Biochemist: The target is a putative quinol monooxygenase from Phenylobacterium sp., possibly just one domain, and the binder is a nanobody.

Target: MAVIGLAVLLPSAEGRDAVMKALRDAVPKFHAEAGCELYALHESGDEIVIIEKFTDTASLDLHASGEALKAMRRAMKGLVEVKRSEVLNPLPIGGDAGVL

Starting nanobody: QVQLQESGGGLVQAGGSLRLSCAASRSDVFIRIVNWYRQPPGMQRELVATINPDDSTNYADSVKGRFTISRDRARNTVYLQMNSLKPEDTGVYYCNAGIVGLVLEPEQEYWGQGTQVTVSS

Co-folded model of the target and the binder:
Amino acid sequence: MAVIGLAVLLPSAEGRDAVMKALRDAVPKFHAEAGCELYALHESGDEIVIIEKFTDTASLDLHASGEALKAMRRAMKGLVEVKRSEVLNPLPIGGDAGVL
Amino acid sequence: QVQLQESGGGLVQAGGSLRLSCAASRSDVFIRIVNWYRQPPGMQRELVATINPDDSTNYADSVKGRFTISRDRARNTVYLQMNSLKPEDTGVYYCNAGIVGLVLEPEQEYWGQGTQVTVSS
């Protein structure tokens, strides 16, 4: 069953360019990971909102422990606050329009 | 803060079975390596079983063939199935796990509070 990841990041003013670079470097690698169906960046004010979709919990686990994410964590260390982080299970209502 | 929660302990007659559970308190973290330890009365804590991130397992000789460690990734939970229990299996059982976060939290080690298992003869 597909799983959804939600993350809300707040870069420091000084660290924003470095955080965006780290994401730019990492996101294409995430897209290549087995089971990654979506990894999409959004802005909301000063916050970066990430919505991600993986085939199943095992694929999300592999992503969380993978080398690309480890490298991204290292590049962002001290430059960003995680405001929210969630794993969401779909509640599909209304066919295709009710799922990501 | 991440917390590990053990459950499933209790009093059981020799020859009986119990299933221990170990679950993380947050949904945005993933249990990697898990060790089950036990502390018999008046003795030091001893390793009982391990499940590695690749689901390979190891067991103490004293429990081989009777205990099975397993993982339910969808529930983010690790189990210790304990069959053919003996009075010498009595003790406090502790879950020790490496846990990694979805976003920025690197893998770190956590301990549960322990759950009592008592096997009566």

What is the site like?

Structural biologist: It spans helices carrying target L60, D61 and R73, and strands carrying V82 and S85. Numbering is sequential along each chain, so the nanobody has its own R73, a framework residue that forms a salt bridge with target D61. Every structure and outcome here is computed, with no experimental check.

Biochemist: Taking the starting nanobody as the running best, summarise what D28N with P106E does to binding.

Structural biologist: Predicted binding is reduced. Binder D28, in CDR1, hydrogen-bonds to target S85, while P106, in CDR3, grazes target R73. The variant has no reliable pose, so its contacts cannot explain the drop.

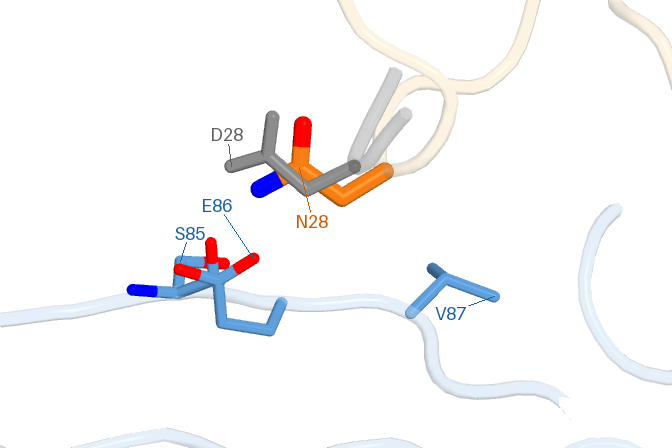
D28N overlaid on the earlier pose near target S85, E86 and V87, with the old side chain gray, the new orange and the target blue. Only one of the repeated predictions is pictured each time, with dashes for its possible hydrogen bonds; the text counts only contacts that most of the models share.

Biochemist: What does D28N with E105L do to affinity?

Structural biologist: It lowers predicted affinity sharply, with no dependable pose. Binder E105 lies at the edge of target R73, so leucine may remove a useful attraction, but neither edit is isolated.

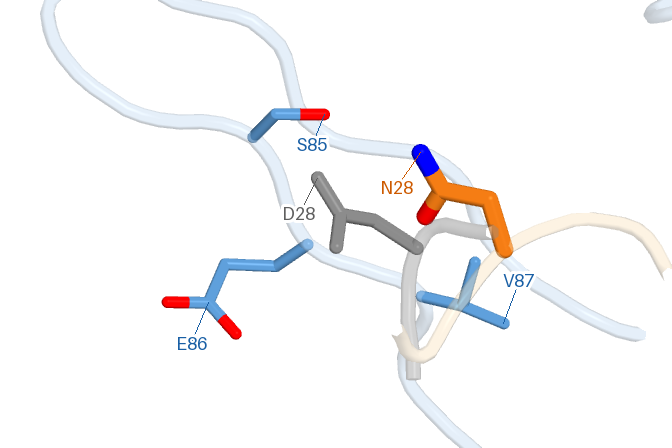
D28N overlaid on the earlier pose beside target S85, E86 and V87.

Biochemist: Would F30N with V103W leave binding unaffected?

Structural biologist: No, predicted binding falls steeply. Binder F30 rests against target L60, D61 and A64, and the backbone of V103 hydrogen-bonds to target R73. Losing one ring or adding the other could hurt, but the new pose is too uncertain to tell.

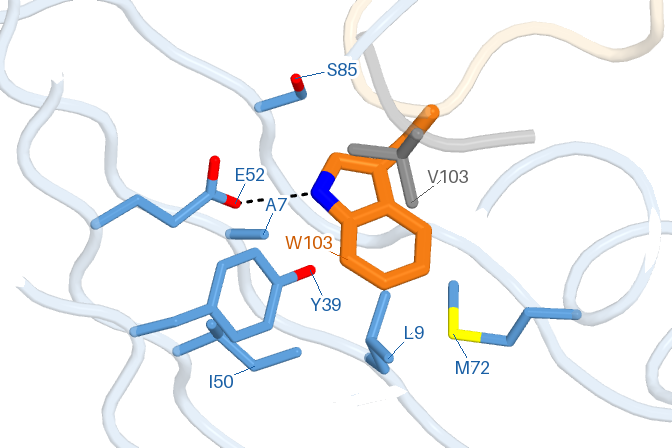
V103W among target A7, L9, I50 and M72.

Biochemist: Is the target bound less tightly after V29G?

Structural biologist: Yes, less tightly in the model, and the pose becomes unclear. Binder V29 makes no lasting target contact, so I infer that glycine loosens CDR1.

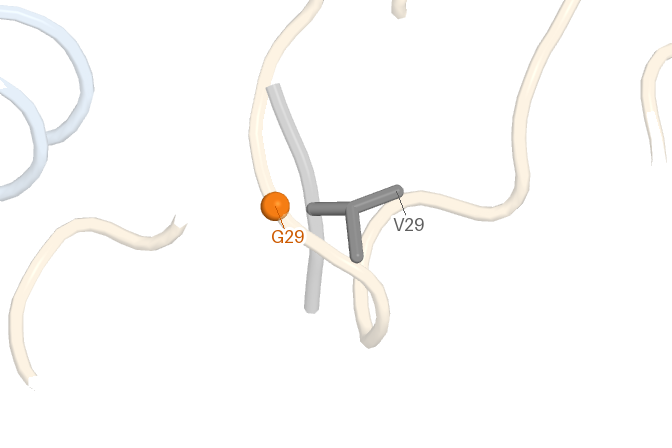
V29G overlaid on the earlier pose, with no target residue close enough to draw.

Biochemist: How about D28P, R32H and L102I together?

Structural biologist: Predicted binding is greatly reduced, without a trustworthy pose. Besides binder D28's bond to target S85, this puts at risk L102's contact with target L60, and R32's salt bridge to target D61 and hydrogen bond to S65. Histidine, shorter and mostly neutral, probably replaces arginine poorly.

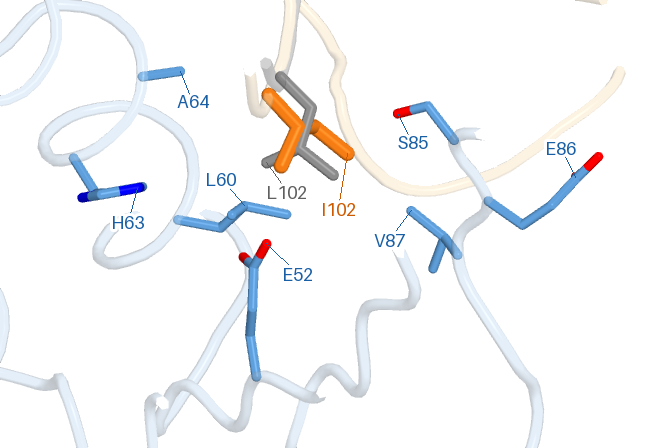
L102I near target E52, L60, H63 and A64.

Biochemist: Tell me what I33G, V34A and I99V do to affinity.

Structural biologist: They lower it in the prediction, leaving the pose unresolved. None of these binder positions steadily touches the target. Shrinking them together may weaken the support beneath CDR1 and CDR3.

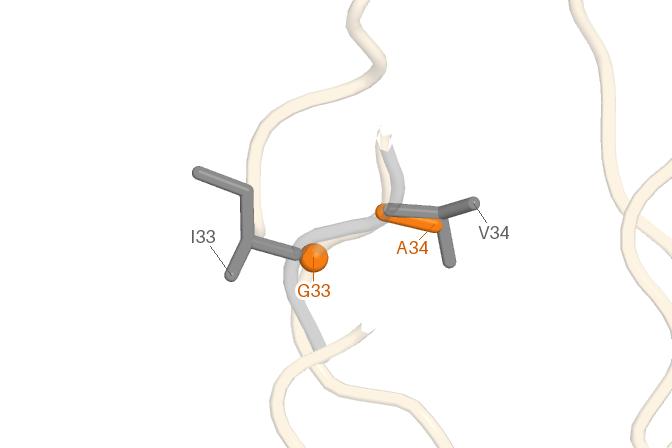
I33G and V34A overlaid on the earlier pose, with no target residue in drawing range.

Biochemist: Is binding unchanged by V34N?

Structural biologist: No, it is predicted to rise, making this the running best. Neither side chain holds a target contact, so the effect looks indirect. Binder D28 trades its bond to target S85 for a backbone-to-backbone hydrogen bond with V87, and P53, in CDR2, settles against target D61 and S65. Binder F30 leaves target A64, and R32 loses its bond to target S65.

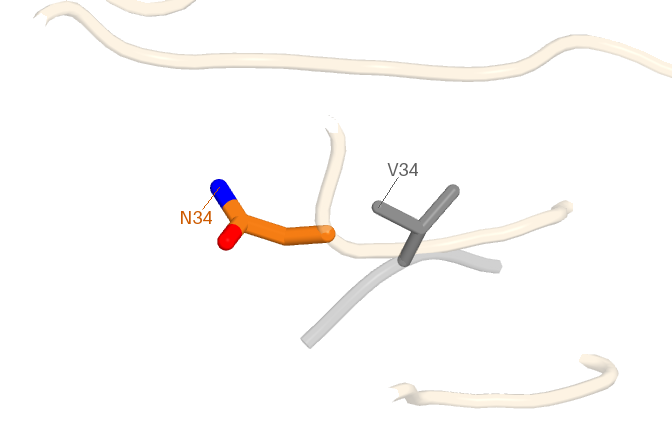
V34N, with no target residue close enough to draw.

Biochemist: Does adding G101R weaken the hold?

Structural biologist: Yes, the computed hold is weaker. Binder G101's backbone hydrogen bond to target R73 dwindles to a glancing contact, and D28's bond to target V87 goes too. Placing one positive charge near another may be to blame.

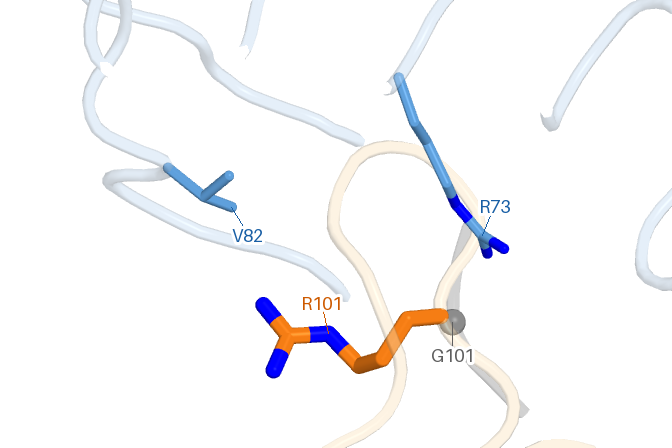
G101R beside target R73 and V82.

Biochemist: Summarise the effect of D28N, I99V and L104F.

Structural biologist: Predicted binding is enhanced, and all three join V34N in the running best. Binder L104 touches only target V82, whereas phenylalanine spreads across R73, M76, K77, V80 and V82. Binder N28 keeps the backbone bond to target V87, and position 99 stays out of contact. A broad ring on a largely greasy patch is the likeliest explanation, though it is not isolated.

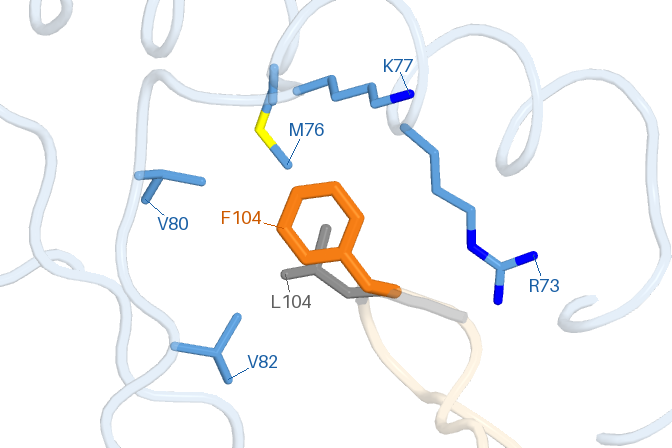
L104F against target R73, M76, K77, V80 and V82.

Biochemist: What happens to affinity with G101F, L102T and V103F?

Structural biologist: Predicted affinity goes down. Binder F101 retains the backbone bond to target R73. Position 102 trades contact with target G5 and E86 for hydrogen bonds to E52 and S85. Binder F103 extends beyond target L9 and V82 to A7, I50, M72 and M76, but loses its backbone bond to target R73. That loss, or the cost of burying polar threonine, may outweigh the added contacts.

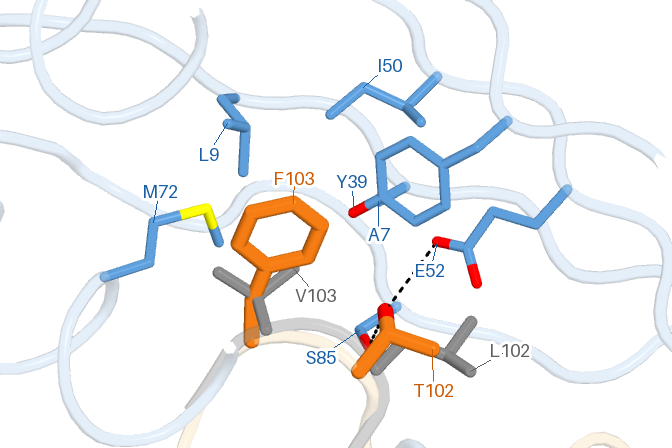
V103F and L102T near target A7, L9, E52 and S85.

Biochemist: Would the reversal N28D, with V103I, make no difference?

Structural biologist: No, modelled binding drops. Binder I103 keeps valine's contacts and adds target A7, but position 28 lets go of target V87 and G101 loses its bond to target R73. Aspartate makes the V87 bond in an earlier design, so I cannot simply blame its charge.

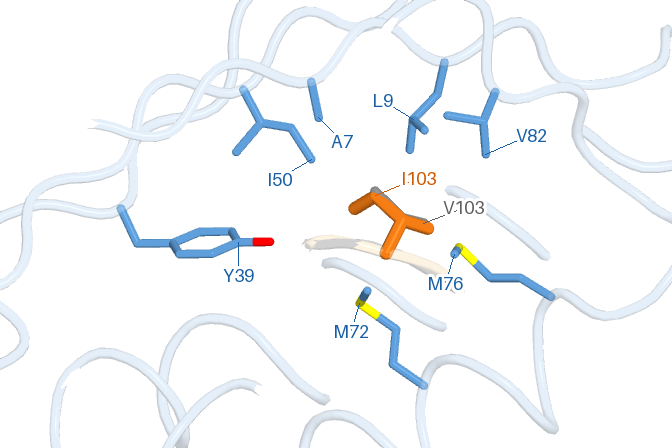
V103I near target A7, L9 and V82.

Biochemist: Is the target held less tightly after P53Y and L102K?

Structural biologist: Yes, far less tightly by prediction, with no credible pose. Binder P53 sits against target D61 and S65, and L102 against target G5 and E86. Tyrosine may crowd the helix, or lysine may be costly to bury.

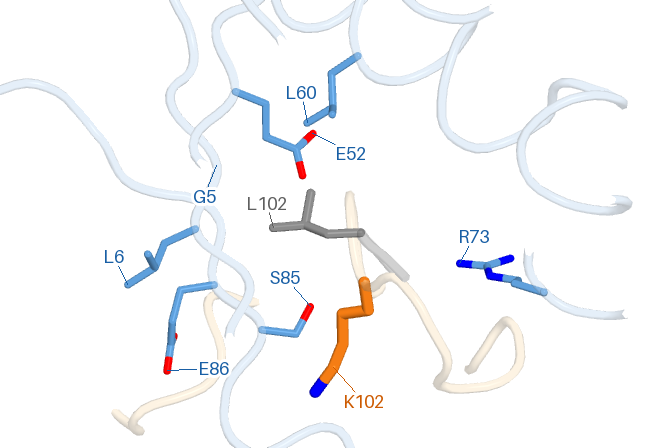
L102K near target G5, E52, L60 and E86.

Biochemist: Sum up D54L, V100L and E105Q.

Structural biologist: Expected binding is much reduced, and the pose is uncertain. Binder D54 only brushes target L62, V100 target D61 and A64, and E105 target R73, so the old contacts explain little. As with E105L, an acid near that arginine disappears, which is suggestive at most.

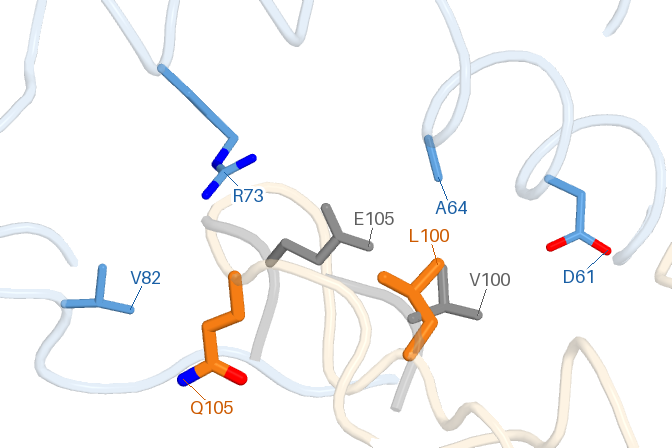
E105Q and V100L near target D61, A64, R73 and V82.

Biochemist: And the affinity with N28V?

Structural biologist: It is predicted to be lower. The backbone bond to target V87 fades to a light touch. Binder F30 gains contact with V87, but P53 leaves target D61. Branched valine may favor a backbone shape less suited to that bond.

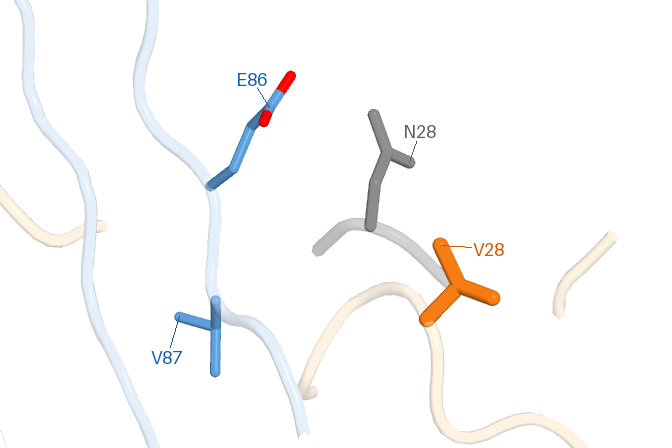
N28V beside target E86 and V87.

Biochemist: Is it true that R26K with P106E leaves binding alone?

Structural biologist: No, predicted binding improves, and both edits enter the running best. Position 26, in CDR1, gives up a hydrogen bond to target N89, and 106 has no steady contact before or after. Binder R73 gains a hydrogen bond to target T57, but the edited residues' own contacts do not explain the improvement.

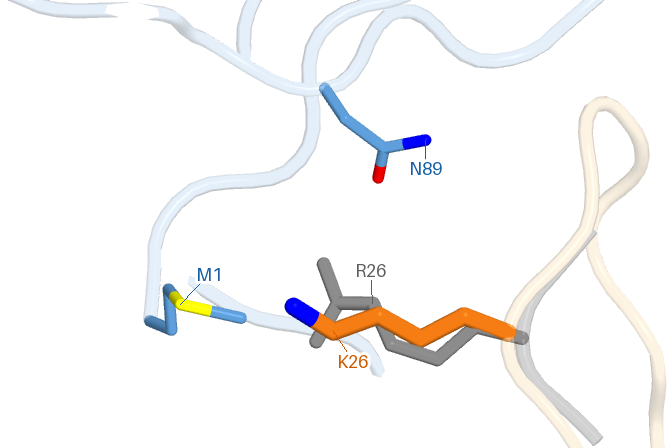
R26K near target M1 and N89.

Biochemist: Does F30Y loosen binding?

Structural biologist: No, it tightens it in the model and becomes the running best. The ring still lies against target T57, L60 and D61, and tyrosine adds a hydrogen bond to D61, presumably through its hydroxyl. That suits a patch that is partly greasy and partly acidic.

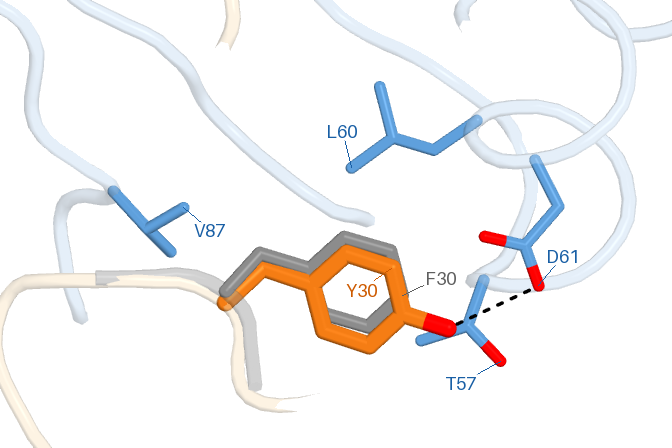
F30Y with target T57, L60, D61 and V87.

Biochemist: Which design is best overall?

Structural biologist: That one, carrying R26K, D28N, F30Y, V34N, I99V, L104F and P106E. It is predicted to bind far better than the start, with a confidently modelled interface.

Final nanobody: QVQLQESGGGLVQAGGSLRLSCAASKSNVYIRINNWYRQPPGMQRELVATINPDDSTNYADSVKGRFTISRDRARNTVYLQMNSLKPEDTGVYYCNAGVVGLVFEEEQEYWGQGTQVTVSS

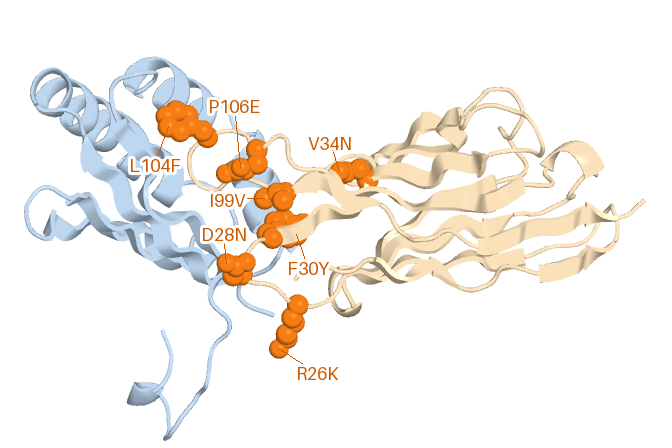
The final complex, with the target pale blue, the binder pale orange and side chains that differ from the start as orange spheres.

Biochemist: So what does this target want from a binder?

Structural biologist: The predictions favor surrounding target D61 with binder R32 and R73 for salt bridges, Y30 for a ring and a hydrogen bond, and compact P53. Target R73 takes backbone bonds from binder G101 and V103 and, in the final design, a salt bridge from E105. Hydrophobic CDR3 side chains sit beside these: L102 against target G5, L60 and E86, V103 against L9 and V82, and aromatic F104 over M76, V80 and V82. Binder N28 pairs with the backbone of target V87, while N34 seems to help indirectly.

The predictions disfavor glycine at binder position 29, valine at 28 and arginine at 101. Less certainly, since these edits come in combinations, they argue against enlarging 103, replacing L102 or removing the charge at 32 or 105. Extra contacts appear to be a poor trade when they cost the backbone hydrogen bonds.